Mutating a minibinder against a DRTGG domain-containing protein

The target, a DRTGG domain-containing protein from a Clostridiales bacterium (possibly a single domain of it), has this sequence: MRTVSEIIEAMNLNVLTEVYRPDAEVKKGYAGDMLSHVMAHLESSECWFTILNSINVIAVASLNECPLVILTEGVVLQDPVVEKAKDEEICVCNTDMDTYTACAVLNGIMETMEA

The starting design, an 89-residue minibinder, has this sequence: GLEEELKRFKDELEPIVLEELKQELEASDDPEKTLEKKLATVRPILRKAGLKYIRKAKSSEEAGRIIRLAAKYYREIKRKLEEIAEEYQ

Co-folded model of the target and the binder:
Amino acid sequence: MRTVSEIIEAMNLNVLTEVYRPDAEVKKGYAGDMLSHVMAHLESSECWFTILNSINVIAVASLNECPLVILTEGVVLQDPVVEKAKDEEICVCNTDMDTYTACAVLNGIMETMEA
Amino acid sequence: GLEEELKRFKDELEPIVLEELKQELEASDDPEKTLEKKLATVRPILRKAGLKYIRKAKSSEEAGRIIRLAAKYYREIKRKLEEIAEEYQ
Repeated sequence: MRTVSEIIEAMNLNVLTEVYRPDAEVKKGYAGDMLSHVMAHLESSECWFTILNSINVIAVASLNECPLVILTEGVVLQDPVVEKAKDEEICVCNTDMDTYTACAVLNGIMETMEA
Repeated sequence: GLEEELKRFKDELEPIVLEELKQELEASDDPEKTLEKKLATVRPILRKAGLKYIRKAKSSEEAGRIIRLAAKYYREIKRKLEEIAEEYQ
């Protein structure tokens, strides 16, 4: 299990908003781009990999108390979405890695910690 | 419509959870932990209500509005619960 700050550093993520809960524990990743499915299944102990960048991402992350959203493939947020994420204290990062690669990197990091 | 149904759900839920928190705080020696437990109860309720109405939505735009309303209502209830907990510190 790794903290948000450890994941950001280990994966060399770019922080698009802020790190509000650096010590929050993350047990695994969840990858998905169907908002209703993510809303139903994303756990608060999971970081969320997505290529979506709409305000609805912030809403789902807020409802699920997601500790870290990772936008893959270099996706960025428009300024109004950044401001909403800050209002909701949602940490959003991005990476140039595609979703498969980003998930594999995280999984490799997690394997050294899990029993 | 679906948005009005969600608002009625929120309006029914809010006073119940506010009163529950007040009663729990009166019996508690740890207001912050009591608040955290209440929030852990309320959030899934709002999430499930949102999912219920999203499944009935006729368009992605309507579903998006329902998602945003559910998040807004959770934040509003959370703020009021936090204000109550502050009075017991």

The binder's second and third helices face a largely helical site. There the target offers hydrophobic side chains (Leu35, Met39, Ala59, Leu63), polar ones (Ser36, Asn56, Ser62, Asn64) and acidic ones (Glu43 and Glu65 in loops, Glu88 in a helix).

All structures and changes in binding here are computed, and none is measured. Each variant is built on, and compared with, the best design so far, called the reference. Mutated positions always belong to the binder.

Problem. Leu51, in helix 2, rests against target Ser36, Met39 and Ala40, while Arg75, in helix 3, forms a salt bridge with target Glu88. Is binding preserved with Leu51 to Phe and Arg75 to Asn?

Solution. No, predicted binding is greatly reduced, and the model cannot place the binder reliably. Phenylalanine may crowd its neighbours, and asparagine is short and uncharged, but the two effects cannot be separated.

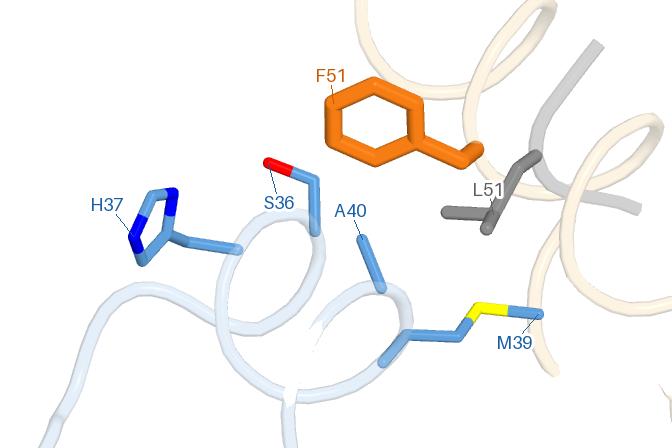
Leu51 to Phe beside target Ser36, Met39 and Ala40, with the old side chain gray, the new one orange and target residues blue. Each close-up shows one of several predicted models, with close polar atoms joined by dashes; the text follows the consensus of the predictions, so the two can differ.

Problem. Ala70, in helix 3, touches target Leu63. Does the binder attach better after Ala70 to Pro together with Arg75, the partner of target Glu88, to His?

Solution. No, it is predicted to attach less well. Pro70 still touches Leu63, and His75 hydrogen-bonds to Glu88, but the salt bridge is gone. Proline also tends to strain a helix, so either mutation could be responsible.

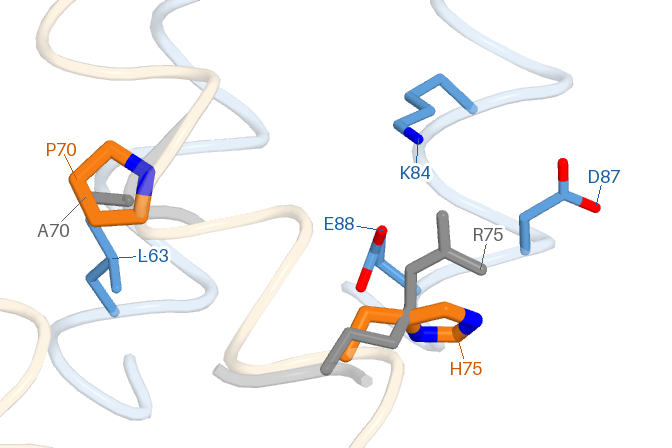
Ala70 to Pro and Arg75 to His, with target Leu63 and Glu88.

Problem. Arg43, in helix 2, lies along target Leu63, Asn64 and Glu65, hydrogen-bonding to the Leu63 backbone and forming a salt bridge with Glu65. What consequence does Arg43 to Tyr have?

Solution. Predicted binding becomes much weaker, with no dependable arrangement of the two chains. A rigid, neutral ring probably cannot replace a flexible, positive side chain beside a glutamate.

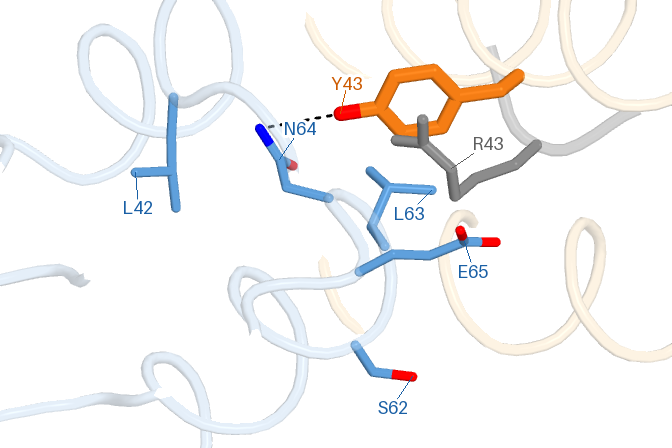
Arg43 to Tyr near target Leu63, Asn64 and Glu65.

Problem. Ile54, in helix 2, leans on target Met39. Is binding preserved when Ile54 to Met accompanies Arg43 to Asp, opposite target Glu65?

Solution. No, it drops sharply in the prediction, and the binder's position is uncertain. Aspartate would be expected to repel Glu65, although Met54 may share the blame.

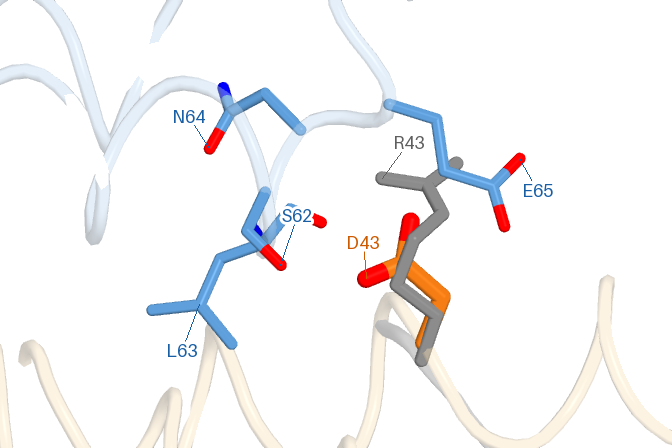
Arg43 to Asp near target Asn64 and Glu65, with the variant overlaid on the reference pose.

Problem. Take Arg43 to Tyr again, at the salt bridge to target Glu65, and add Leu51 to Ile, over target Ser36, Met39 and Ala40. Does the binder attach better?

Solution. No, it is predicted to attach far less well, and no trustworthy complex emerges. Tyr43 does this alone, so we learn little about isoleucine.

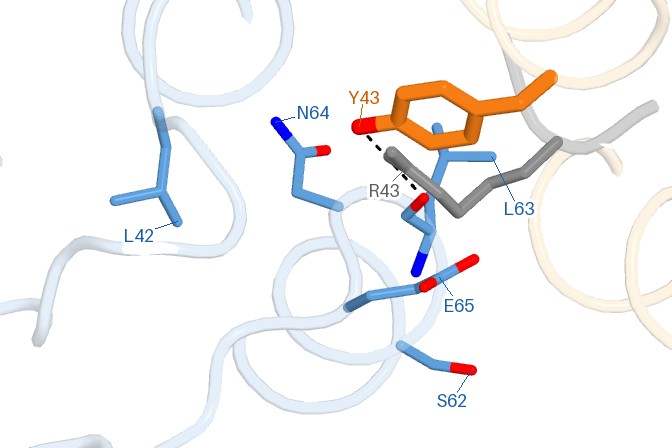
Arg43 to Tyr beside target Leu63, Asn64 and Glu65.

Problem. Arg68, in helix 3, hydrogen-bonds to target Asn56, and Arg75 pairs with target Glu88. What follows from Arg68 to Lys with Arg75 to His?

Solution. Computed binding becomes weaker, and the docking is unreliable. Lysine keeps the charge at 68, whereas histidine is mostly neutral. Both variants containing His75 lose ground, which casts suspicion on it without isolating it.

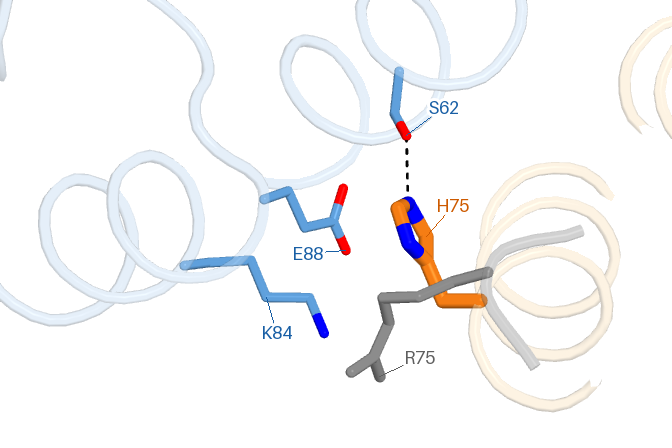
Arg75 to His near target Ser62 and Glu88.

Problem. Glu12, in helix 1, has no lasting contact with the target, while Ile67, in helix 3, touches target Leu35. Is binding preserved with Glu12 to Ala and Ile67 to Met?

Solution. No, predicted binding is greatly reduced. The model settles on no clear complex, leaving no contacts to explain the loss or assign it to either mutation.

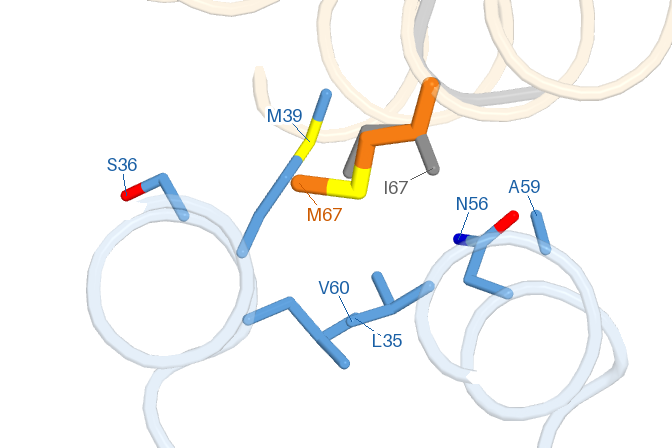
Ile67 to Met among target Leu35, Met39 and Asn56.

Problem. Pair Glu12 to Ser, away from the interface, with Arg68 to Ala, at the hydrogen bond to target Asn56. Does the binder attach better?

Solution. No, it is expected to attach far less well, and its placement is again doubtful. Alanine's side chain cannot hydrogen-bond to Asn56. Yet both variants lacking Glu12 fare badly, so that residue may matter indirectly.

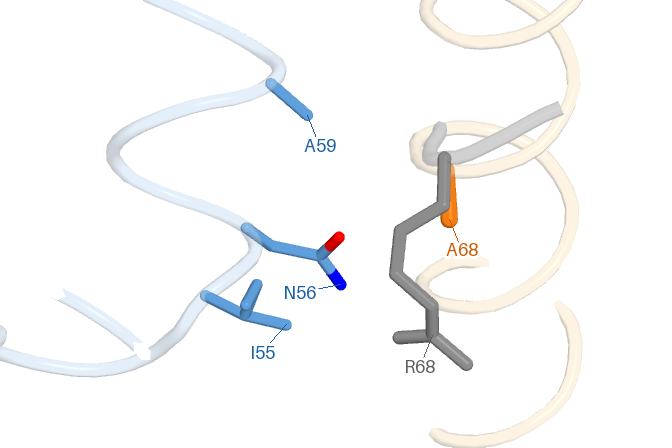
Arg68 to Ala near target Ile55, Asn56 and Ala59.

Problem. Return to Arg43 and its contacts with target Leu63, Asn64 and Glu65. What does Arg43 to Val do to binding?

Solution. Predicted binding becomes weaker. Val43 only grazes Leu63, and although binder Arg47 gains hydrogen bonds to the backbone of target Met39 and Ala40, they do not compensate. As with tyrosine, the missing salt bridge is a likely cost.

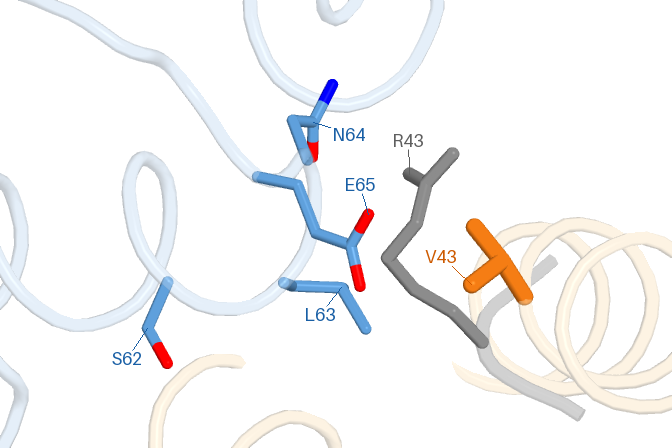
Arg43 to Val beside target Leu63, Asn64 and Glu65.

Problem. Pro31, in helix 2, makes no sustained contact with the target. Is binding preserved with Pro31 to Leu?

Solution. Predicted binding is preserved and improved, and this variant becomes the reference. Leu31 also stays clear of the target. However, binder Arg47 and Tyr74 now press against target Leu63, which binder Ala71 leaves, and Tyr74 also settles against target Glu65. Replacing proline may subtly reposition the helix, but the contacts do not reveal how.

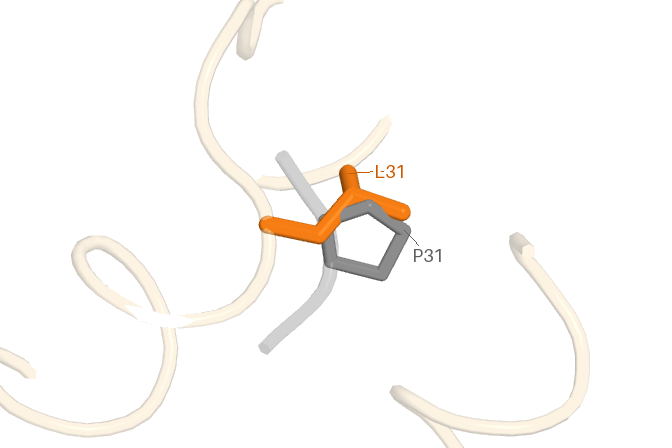
Pro31 to Leu, with no target residue near enough to draw.

Problem. Arg47, in helix 2, now lies against target Met39 and Leu63. Does the binder attach better after Arg47 to Ala?

Solution. No, it is predicted to attach less well. Ala47 keeps Leu63 but loses Met39. Arginine's long hydrocarbon stem presumably spans these hydrophobic residues as a methyl group cannot.

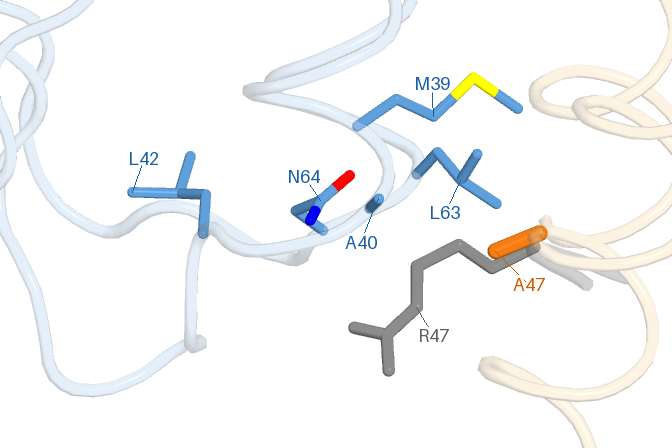
Arg47 to Ala between target Met39 and Leu63.

Problem. Glu3, in helix 1, is off the interface, and Ile67 now touches target Leu35, Met39 and Ala59. What consequence does Glu3 to Leu with Ile67 to Met have?

Solution. Modelled binding becomes weaker. Leu3 stays off the target, while Met67 keeps Leu35 and trades Met39 and Ala59 for Ser36 and Asn56. Binder Arg47 and Tyr74 lose target Leu63 as Ala70 and Ala71 take it up. That repacking may be the cost, whichever mutation causes it.

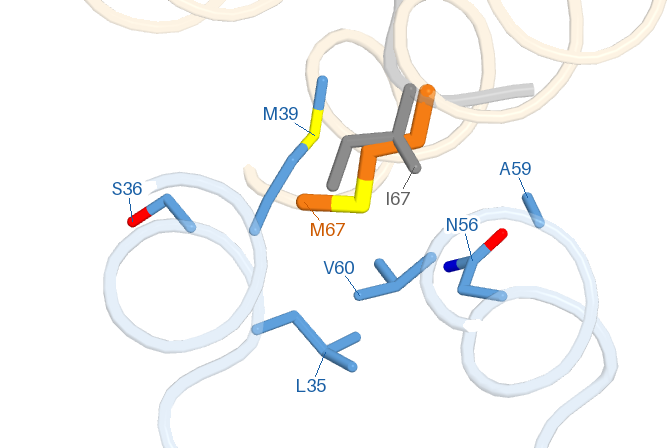
Ile67 to Met with target Leu35, Ser36 and Asn56.

Problem. Phe9, in helix 1, has no steady partner on the target. Is binding preserved when Phe9 to Val joins Ile67 to Met, over target Leu35, Met39 and Ala59?

Solution. It is preserved and improved in the prediction, and both mutations enter the reference. Met67 touches Leu35 and Asn56, while Val9 stays away from the target. Since Met67 also occurs in weaker variants, its value may depend on its companions. Val9 might adjust the binder's own packing, but neither mutation is tested alone.

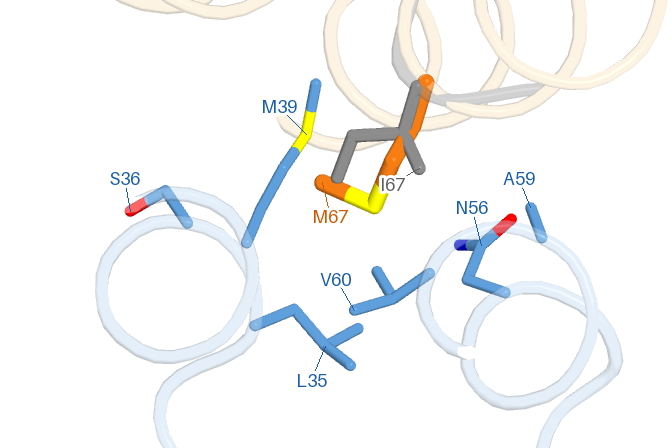
Ile67 to Met near target Leu35, Asn56 and Ala59.

Problem. Arg68 still hydrogen-bonds to target Asn56. Does the binder attach better after Arg68 to Gln?

Solution. No, it is predicted to attach less well. Gln68 keeps that bond and adds one to the backbone of target Ile55, while binder Arg47 loses touch with target Asn64. The local contacts do not explain the decline.

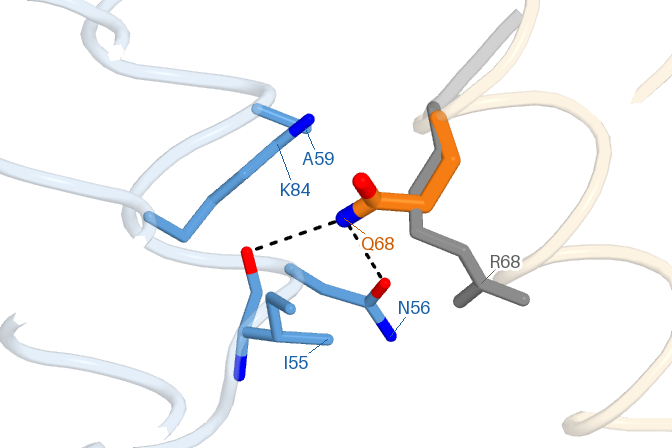
Arg68 to Gln beside target Ile55 and Asn56.

Problem. Pro44, in helix 2, adjoins Arg43 but makes no regular target contact. What follows from Pro44 to Lys together with Arg68 to Gln, opposite target Asn56?

Solution. Predicted binding becomes stronger, and both mutations join the reference. Gln68 still bonds to Asn56. Lys44 does not engage the target, but binder Arg47 gains a salt bridge with target Glu43, and Arg75 gains hydrogen bonds to the side chain and backbone of target Ser62. Since Gln68 alone is a setback, the gain points to Lys44. Removing proline may relax the helix, and added positive charge may suit this acidic site.

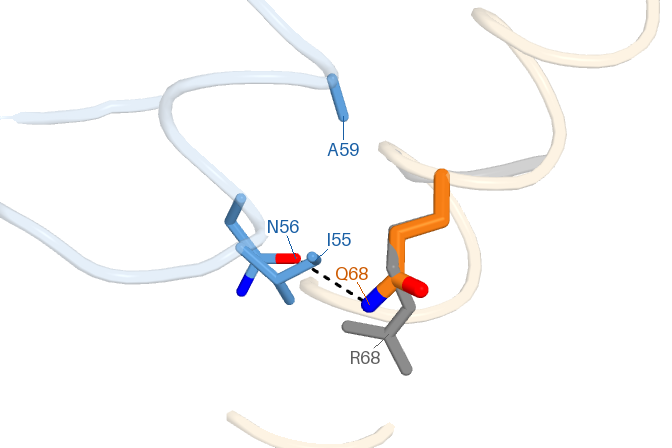
Arg68 to Gln with target Ile55, Asn56 and Ala59.

Problem. Arg75 now bonds to target Ser62 and forms salt bridges with Glu65 and Glu88, while Leu51 still covers target Ser36, Met39 and Ala40. Is binding preserved with Leu51 to Ile and Arg75 to Glu?

Solution. No, computed binding falls steeply, and the binder has no convincing placement. A negative charge between glutamates is the likelier cause, though isoleucine's branching near the backbone may also fit poorly.

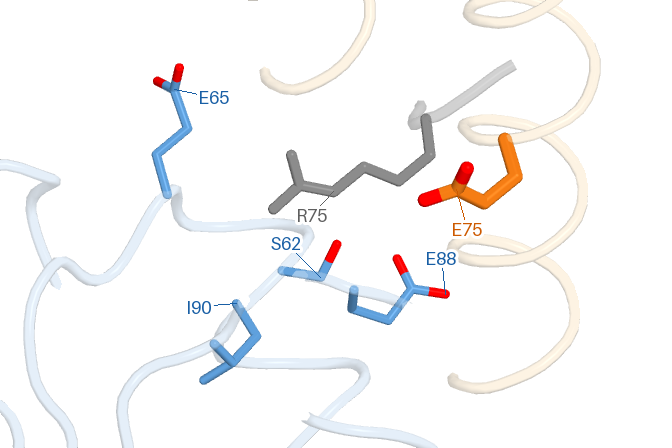
Arg75 to Glu among target Ser62, Glu65 and Glu88.

Problem. Arg43 lies against target Asn64 and pairs with Glu65, and Ala71, in helix 3, sits on target Ala59. Does the binder attach better after Arg43 to Pro and Ala71 to Leu?

Solution. No, it is predicted to attach far less well. It adopts a different pose, in which neither new residue stays on the target. Proline removes the salt bridge, and leucine may be too large for the space by Ala59.

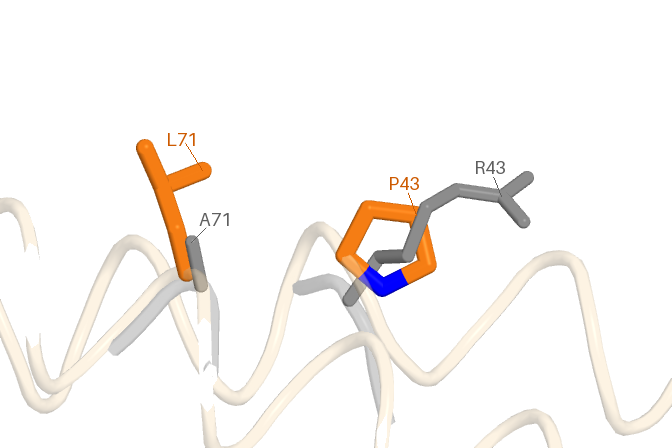
Arg43 to Pro and Ala71 to Leu, with the reference overlaid on the variant's pose and no target residue near enough to draw.

Problem. Gln68 hydrogen-bonds to target Asn56. What consequence does Gln68 to Arg have, now that Lys44 is present?

Solution. Essentially none: predicted binding is about the same, and the reference keeps Gln68. Arg68 makes the same bond and touches target Ala59, while binder Met67 loses Asn56. Either side chain serves in this background, which supports crediting Lys44 with the earlier gain.

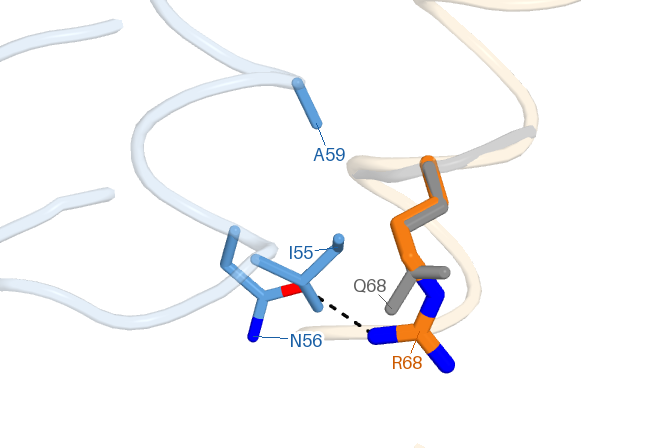
Gln68 to Arg near target Asn56 and Ala59.

Problem. Tyr74, in helix 3, rests on target Leu63 and Glu65 and hydrogen-bonds to the latter, while Arg75 engages target Ser62, Glu65 and Glu88. Is binding preserved with Tyr74 to His and Arg75 to Ile?

Solution. No, predicted binding is greatly reduced. His74 merely brushes Ser62, Leu63 and Glu65, and Ile75 touches Glu88 without pairing with its charge. Binder Arg47 also loses target Leu42 and Glu43, and Leu51 loses target Ser36. Dismantling this polar network probably loosens the whole interface, though each mutation's share is unknown.

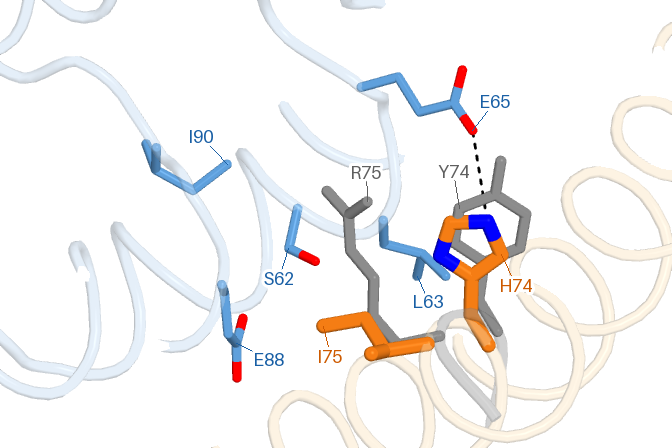
Tyr74 to His and Arg75 to Ile, with target Ser62, Leu63, Glu65 and Glu88.

The best design overall carries Phe9 to Val, Pro31 to Leu, Pro44 to Lys, Ile67 to Met and Arg68 to Gln. It is predicted to bind far better than the start, through a confidently modelled interface.

Its sequence is: GLEEELKRVKDELEPIVLEELKQELEASDDLEKTLEKKLATVRKILRKAGLKYIRKAKSSEEAGRIMQLAAKYYREIKRKLEEIAEEYQ

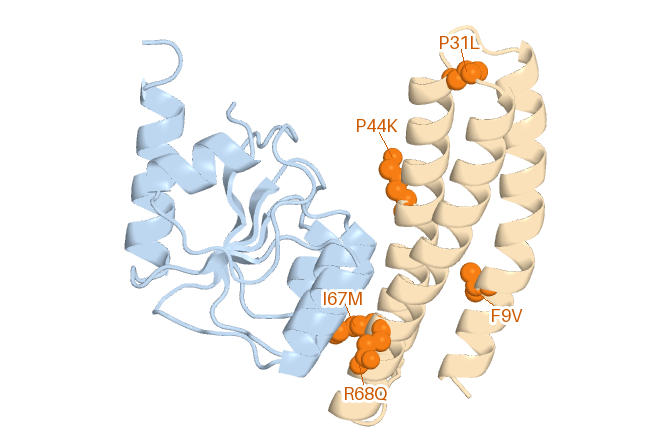
The final complex, with the target pale blue, the binder pale orange and side chains that differ from the start as orange spheres.

What does this target want? The predictions favor long, positive side chains facing its glutamates. Binder Arg43, Arg75 and Lys78 form salt bridges with target Glu65, and Arg75 also holds Ser62 and Glu88. Arg47 pairs with target Glu43, bonds to the backbone of Met39, Ala40 and Leu42, and lies along Leu63 and Asn64. Single mutations support keeping Arg43 and Arg47, whereas the case for Arg75 rests on double mutations.

Alongside these charges, the favored design sets hydrophobic Leu51 and Ile54 against target Met39, Met67 against Leu35 and small Ala71 against Ala59. Tyr74 offers a ring to target Leu63 and a hydrogen bond to Glu65. Position 68 appears to need a hydrogen-bonding partner for target Asn56, with glutamine or arginine serving once Lys44 is present.

The predictions argue against neutral or acidic residues at 43 and 75 and against shortening 47, and they suggest caution over changing Leu51 or Glu12. They favor replacing the helix 2 prolines with Leu31 and Lys44, which improve the modelled interface without steadily touching the target.